The binder, a nanobody, covers a surface of helices, strands and loops on the gammaproteobacterial [ribosomal protein bS18]-alanine N-acetyltransferase, where aromatic and aliphatic side chains lie among charged ones. All structures and outcomes here are computed views of the interface, not laboratory measurements.

Target sequence: MKGSELCFRRMTLADIKWVMKVEREVYQFPWTDKIFNDCIRVGYHCWLALHQQHIVGHAVISVTAGESHMLNLSIAREHQRKGYGRQFIEFLIDEARERNAQTMLLEVRPSNAAAINCYNSAGFNEIGCRKDYYPAPEGREDALLFARQISQPADLHNS

Starting nanobody: EVQLVESGGGLVQPGGSLRLSCTASGMISFNQIFGWYRQAPGNQRELAATIGYGGSTDYADSVKGRFTISRDKNTVYLQMNSLKPEDTAVYYCHLRELRQGESPIEYWGQGTQVTVSS

The two are predicted to dock like this:
């Protein structure tokens, strides 16, 4: 029962106004409410993390064709550095695995050391880079590409 | 870089049908949402239909029941039936690439004219 402090549930359209409070707080260039609306309506897996019935974070993942992509992962500022990001990542990995994903992928800014440390501790490894992918105050910043194998160990030896 | 190429526009009588297509050059990923927007002269561009990677669809009320969006690999289609003069517009293929920690990347086609006239 890992994650006894957090519960998880599906994001609904009614949640978006609260999701946007966190999103605007965490990111310089946040997603809009329309983007979250579209993600729900077109079938991405949109989740909330809750502590004692209060929203502490949200995430959006895609799962298809044996791959999953972590498209958004956000923890409210006042709830950061409490291990909640790691608990959420493990939940999302389990969700993707149950939907037959073999790999989970994500992009992250090199300047986001906290996120990188969290992804490394969760078993993600850097597999590449997208040059000048993100805007930045002083020009552009690369995206680091991270991946984790999330299939059963037997699948990893099938070569 | 993704590029979008539309085709299938033209002139049609009221009540007729057209099928628009849009092909994305480049890799299709799990973080992309396709859509069709339209813009009549003097108006703002408005959403007509969207389709997510998994195939779920959403439509504007003004076209629901008459238009159908579908996808085959890197090509998205808009089947337009029971066309009305008010459907006359330039139709734009749209692709939104979601990304973590930043606003999405938006790609637009050049547009294809649909004219519904007797």
């Amino acid at each position: 029962m890992k994650g006894s402090e957090l519960c998880f549930r599906r994001m609904t359209l009614a949640d978006i106004k609260w999701v946007m409070k966190v999103e605007r707080e965490v990111y310089q260039f946040p997603w809009t409410d329309k983007i979250f609306n579209d993600c729900i309506r077109v079938g991405y897996h949109c989740w909330l993390a809750l502590h004692q019935q209060h929203i502490v974070g949200h995430a959006v993942i895609s799962v298809t064709a044996g791959e999953s992509h972590m498209l958004n992962l956000s923890i409210a500022r006042e709830h950061q550095r409490k291990g909640y990001g790691r608990q959420f990542i493990e939940f999302l990995i389990d969700e993707a695995r149950e939907r037959n994903a073999q790999t989970m992928l994500l992009e992250v800014r090199p300047s986001n050391a906290a996120a990188i440390n969290c992804y490394n501790s969760a078993g993600f490894n850097e597999i590449g880079c997208r040059k000048d992918y993100y805007p930045a105050p002083e020009g552009r910043e690369d995206a680091l590409l991270f991946a984790r194998q999330i299939s059963q160990p037997a699948d990893l030896h099938n070569s | 870089e993704v590029q979008l190429v539309e085709s299938g526009g033209g002139l049609v009588q009221p009540g007729g049908s057209l099928r628009l297509s849009c092909t994305a050059s480049g890799m299709i990923s799990f973080n992309q949402i396709f859509g069709w927007y339209r813009q009549a002269p003097g108006n703002q561009r408005e959403l007509a239909a969207t389709i997510g990677y998994g195939g779920s669809t959403d439509y504007a009320d003004s076209v629901k029941g008459r238009f159908t969006i579908s996808r085959d690999k890197n090509t998205v289609y808009l089947q337009m039936n029971s066309l009305k003069p008010e459907d006359t517009a330039v139709y734009y293929c749209h692709l939104r690439e979601l990304r973590q920690g930043e606003s999405p990347i938006e790609y637009w086609g050049q547009g294809t004219q649909v004219t519904v006239s007797s």

Residues are numbered sequentially along each chain, without an antibody numbering scheme.

## Trial 1: position 54

Gly54Ser changed a CDR2 residue that had no steady contact with the target. Computed binding went down sharply, and the complex could not be placed with confidence. Glycine may allow a favorable loop shape, but no contact explains the loss.

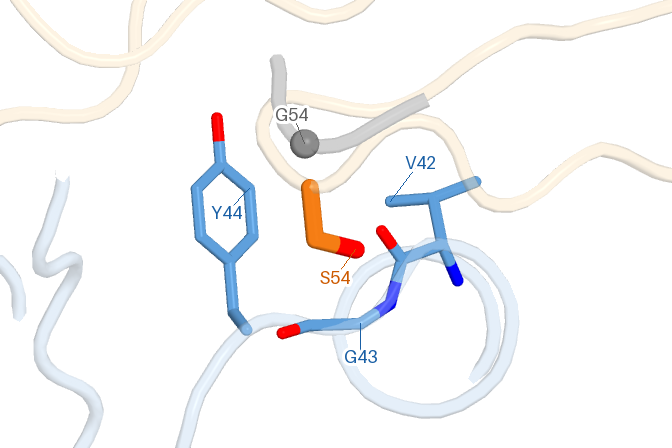
Gly54Ser laid onto the earlier pose near target Val42, Gly43 and Tyr44, with the old residue gray, the new one orange and the target blue. In every panel, a dashed line is a polar contact in that particular model; a bond that most other predictions lack is treated as absent in the text.

## Trial 2: positions 32 and 98

In Gln32Trp/Leu98Tyr, the CDR1 glutamine had hydrogen-bonded through its backbone to target Tyr44, and the CDR3 leucine had rested against target Trp31 and Tyr44. Predicted affinity decreased greatly. No reliable pose emerged, perhaps because one or both larger rings crowded the interface.

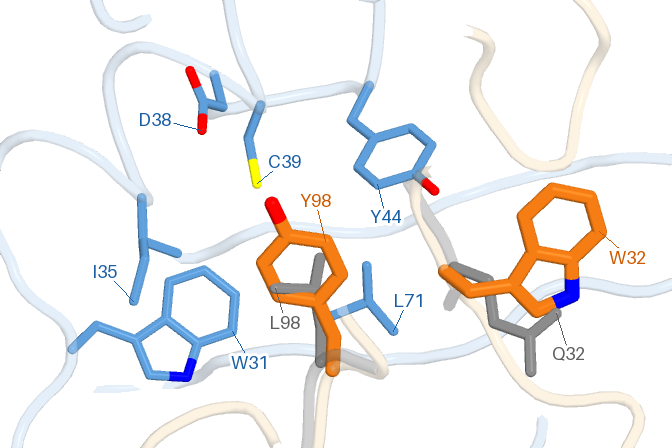
Gln32Trp/Leu98Tyr near target Trp31, Tyr44 and Leu71.

## Trial 3: positions 30 and 102

Phe30Lys/Glu102Lys replaced a CDR1 ring lying against target Thr64, Ala65 and Glu67, and a CDR3 acid paired with target Arg109. Computed binding went down steeply, leaving the pose uncertain. Lost aromatic packing or a positive charge facing that arginine could each be responsible.

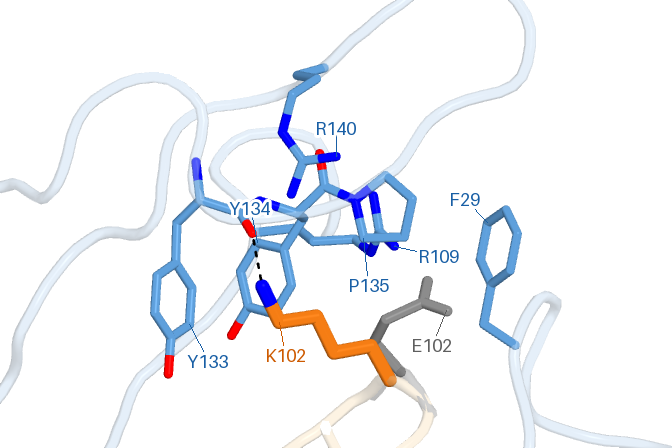
Glu102Lys near target Phe29, Arg109 and Tyr134.

## Trial 4: positions 52 and 98

Gly52Arg/Leu98Ile altered a CDR2 glycine that grazed target Val42 and the leucine against target Trp31 and Tyr44. The decrease in predicted affinity was large, again without a dependable pose. A long, charged arginine or isoleucine's different branching may have fitted these nonpolar surroundings poorly.

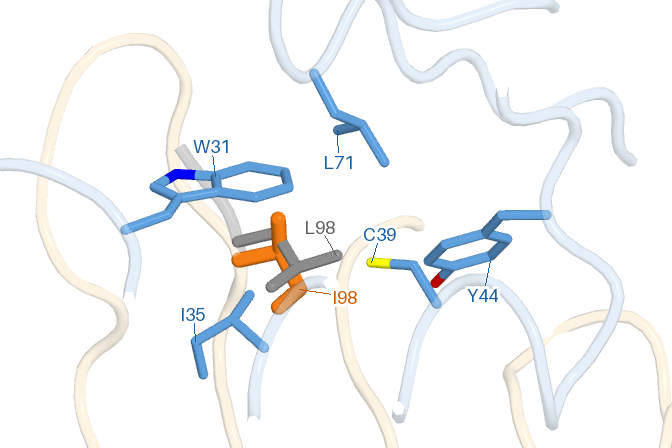
Leu98Ile near target Trp31, Ile35 and Tyr44.

## Trial 5: positions 50 and 105

Thr50Glu/Ile105Val changed residues in CDR2 and CDR3 that only brushed target Val42 and Tyr133, respectively. Computed binding went down. Neither replacement kept a steady contact, and binder Glu97 lost its hydrogen bond to target Tyr133, so the effect may have been indirect.

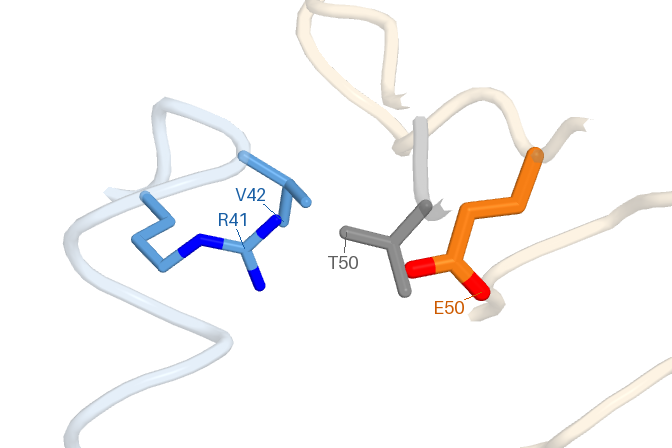
Thr50Glu near target Arg41 and Val42.

## Trial 6: positions 56 and 101

Ser56Gly/Gly101Glu removed a CDR2 side chain touching target Val42 and added one in CDR3, where glycine had skimmed target Tyr27 and Arg109. Predicted affinity increased greatly, and both swaps were carried forward.

Binder Glu101 lay against target Tyr27, formed a salt bridge with Arg109, and hydrogen-bonded to Asn112 and the Arg109 backbone. Binder Gly56 made little contact. Engaging these polar partners probably helped, although the swaps were not tested separately.

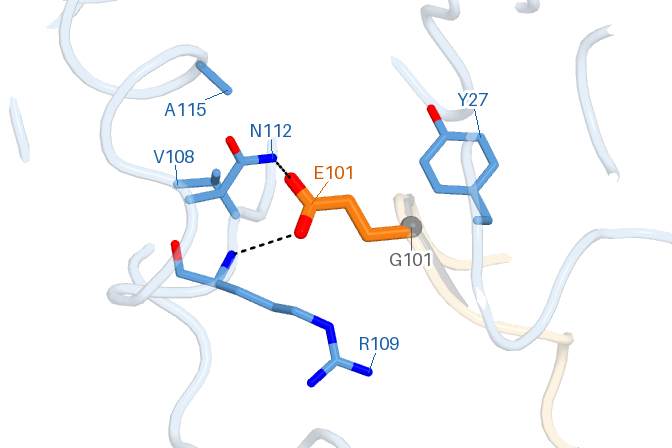
Gly101Glu near target Tyr27, Arg109 and Asn112.

## Trial 7: position 101

Glu101Met replaced the glutamate bonded to target Arg109 and Asn112. Computed binding went down sharply from the best design so far. Methionine kept only the packing against target Tyr27, suggesting that a nonpolar chain of similar length could not make up for the polar interactions.

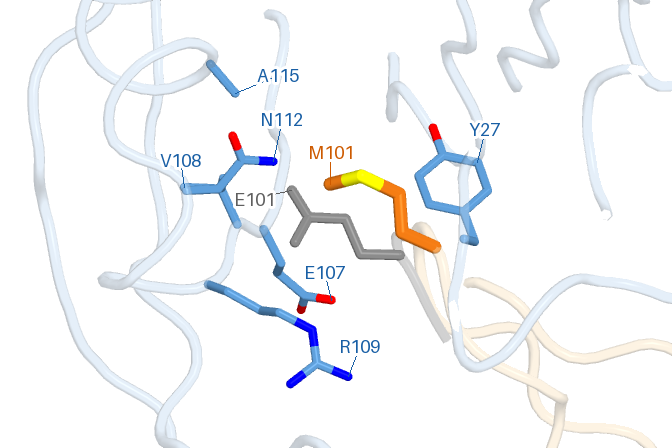
Glu101Met near target Tyr27, Arg109 and Asn112.

## Trial 8: positions 53 and 101

Tyr53Ile/Glu101Met repeated that swap while replacing a CDR2 tyrosine resting on target Thr64. Predicted affinity decreased by a wide margin. Binder Ile53 touched target Tyr44 and Thr64, while Met101 shifted toward target Leu71, Asn72 and Leu73. The extra packing evidently did not offset the methionine's cost.

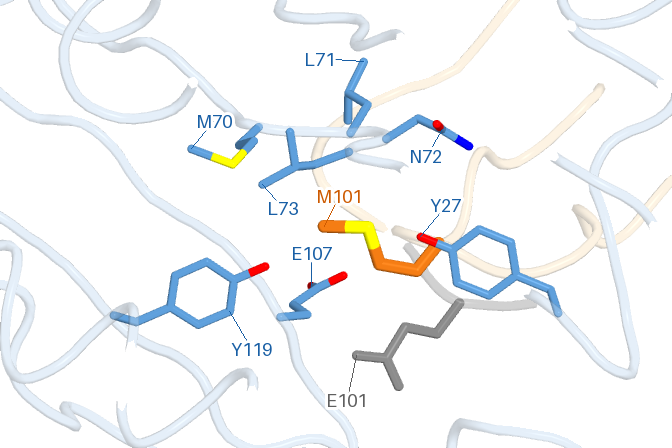
Glu101Met near target Tyr27, Leu71, Asn72 and Leu73.

## Trial 9: positions 51 and 58

Ile51Val/Asp58Pro changed two CDR2 residues, the first without steady contact and the second touching target Arg41. Computed binding stayed about level, and neither swap was kept. Valine stayed clear of the target, while proline met its Arg41 and Val42, so an acid seemed dispensable here.

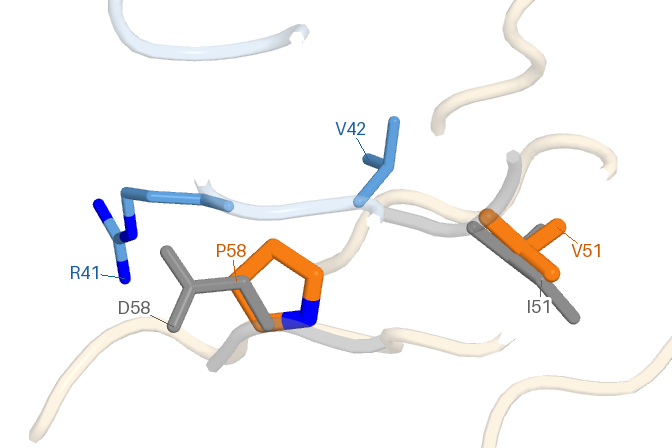
Ile51Val/Asp58Pro near target Arg41 and Val42.

## Trial 10: positions 52 and 101

Gly52Ala/Glu101Gln added a methyl group where glycine grazed target Val42 and Tyr44, and neutralized the partner of target Arg109. Predicted affinity was essentially unchanged, so the best design so far stood.

Alanine settled against target Val42 and Tyr44. Glutamine lost the salt bridge but still touched target Tyr27 and hydrogen-bonded to Asn112. Either the charge was unnecessary or the new packing compensated for it.

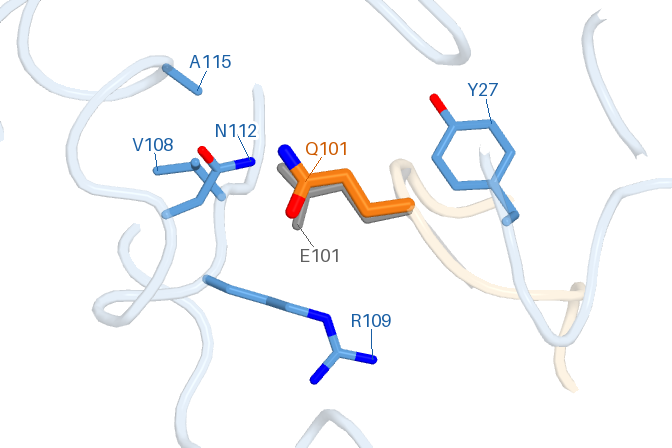
Glu101Gln near target Tyr27, Arg109 and Asn112.

## Trial 11: position 99

Arg99Leu replaced a CDR3 arginine that lay on target Tyr133 and hydrogen-bonded to its backbone, close to the similarly charged Arg140. Computed binding went down. Leucine kept the packing but lost that bond, which apparently mattered more than any repulsion relieved.

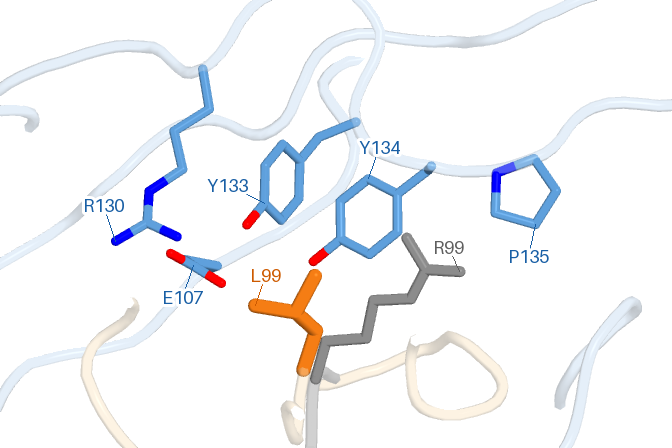
Arg99Leu near target Tyr133, Tyr134 and Pro135.

## Trial 12: positions 54 and 99

Gly54Ser/Arg99Tyr changed a glycine now just reaching target Thr64 and the arginine bonded to target Tyr133. Predicted affinity decreased. Serine hydrogen-bonded to the target's Val63 backbone, while tyrosine, like leucine, lay on target Tyr133 without bonding to it. Both positions had been sensitive before, so either could have contributed.

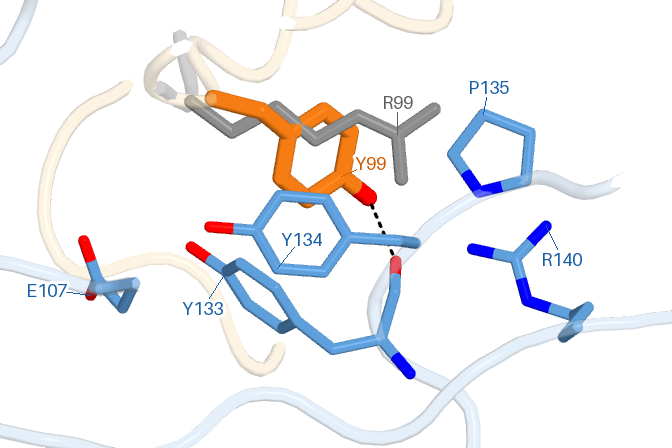
Arg99Tyr near target Tyr133, Tyr134 and Arg140.

## Trial 13: positions 97 and 101

Glu97Gln/Glu101Asn neutralized two CDR3 acids, the first bonded to target Arg130 and Tyr133, the second to target Arg109 and Asn112. Computed binding went up, and this pair joined Gly56 in the best design so far.

Binder Gln97 made no steady contact. Asn101 hydrogen-bonded to target Tyr27 and the backbones of Leu71 and Leu73, while binder Gln100 gained contact with target Met70 and Glu107. The shorter amide may have seated the loop better against this strand, though neither swap can take sole credit.

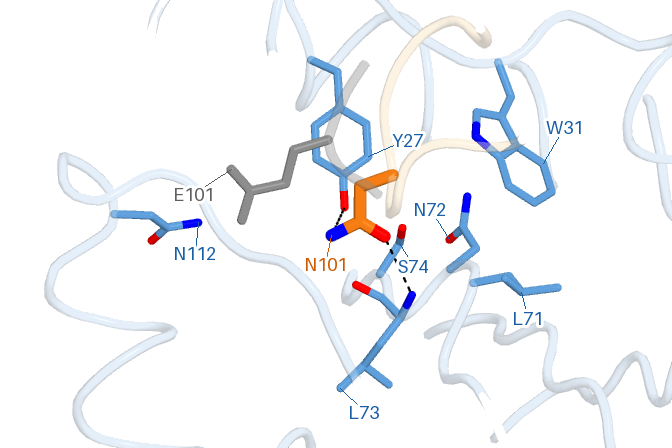
Glu101Asn near target Tyr27, Leu71 and Leu73.

## Trial 14: position 52

Gly52Ile placed a branched side chain where glycine still only skimmed target Val42 and Tyr44. Predicted affinity increased, and the swap was retained. Isoleucine nestled against both residues, probably covering nonpolar surface that glycine had left open. This fits the packing seen earlier with alanine, and suggests that arginine's charge or length may have been more troublesome than bulk alone.

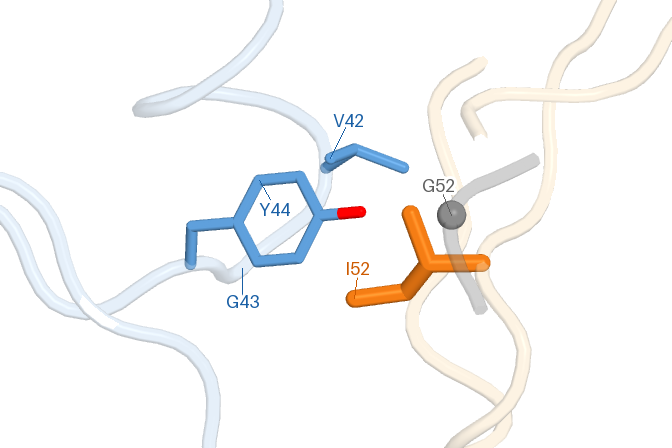
Gly52Ile near target Val42, Gly43 and Tyr44.

## Trial 15: position 98

Leu98Lys replaced the leucine against target Trp31 and Tyr44. Computed binding went down steeply. Lysine kept contact with the tryptophan but lost the tyrosine, and its charge probably suited this hydrophobic patch poorly. With tyrosine and isoleucine also appearing in unfavorable pairs, leucine's shape may matter too.

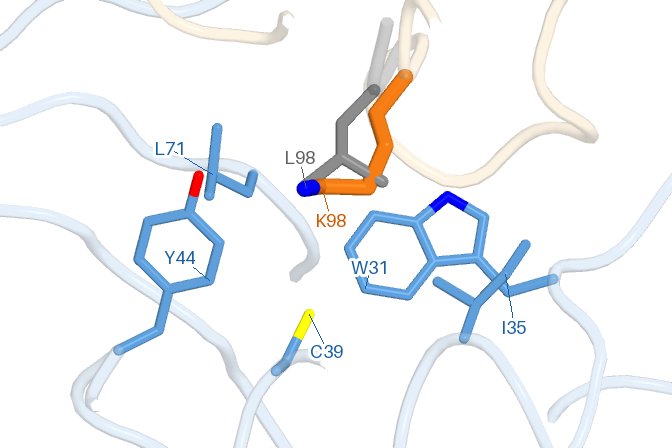
Leu98Lys near target Trp31, Ile35 and Tyr44.

## Trial 16: positions 56 and 102

Gly56Met/Glu102Met changed the glycine bordering target Val42 and the glutamate that paired with target Arg109 and touched Tyr134. Predicted affinity decreased. Binder Met56 reached target Gly43, and Met102 lay against target Phe29, Tyr134 and Pro135. Losing the salt bridge may have outweighed this packing, although position 56 could also be responsible.

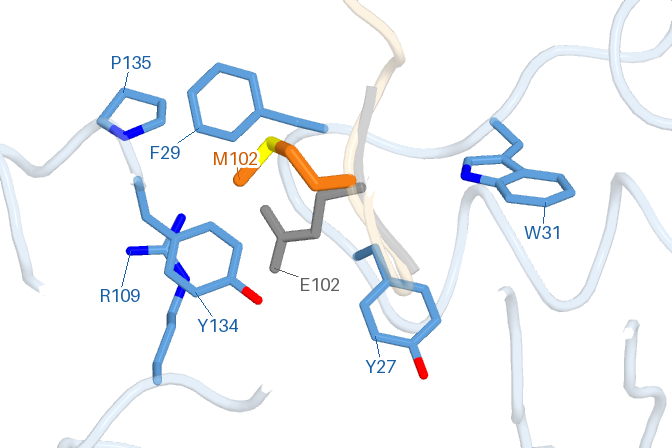
Glu102Met near target Phe29, Arg109, Tyr134 and Pro135.

## What the predictions favor

The best design overall came from trial 14 and differed from the start by Gly52Ile/Ser56Gly/Glu97Gln/Gly101Asn. Its predicted affinity was far higher, and its interface was modelled with confidence.

Final nanobody: EVQLVESGGGLVQPGGSLRLSCTASGMISFNQIFGWYRQAPGNQRELAATIIYGGGTDYADSVKGRFTISRDKNTVYLQMNSLKPEDTAVYYCHLRQLRQNESPIEYWGQGTQVTVSS

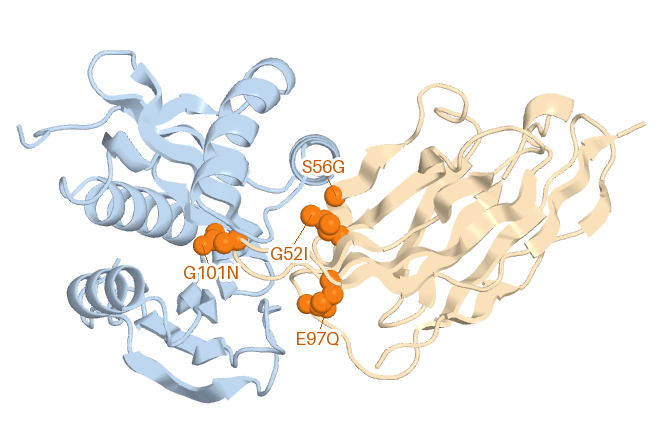
The final complex, with the target pale blue, the binder pale orange and side chains that differ from the start as orange spheres.

The predictions favor nonpolar side chains around target Trp31, Val42 and Tyr44: leucine at binder position 98 and isoleucine at 52, both supported by single swaps. At binder position 101 they favor a hydrogen-bonding side chain, with asparagine in the best design and no apparent need for charge. Binder Arg99 is worth keeping for its bond to the target's Tyr133 backbone.

Glu102 opposite target Arg109 and Phe30 against target Thr64 and Glu67 also appear worth keeping in the binder, though they were changed only in pairs. Binder Gln100, which hydrogen-bonded to target Glu107 and Tyr119, was central to the modelled interface but never varied.

The predictions argue against lysine at binder position 98, methionine at 101, leucine at 99 and serine at 54. Added hydrophobic contact was generally unfavorable where it displaced a polar bond, and paid off most clearly where it filled space beside target Val42 and Tyr44.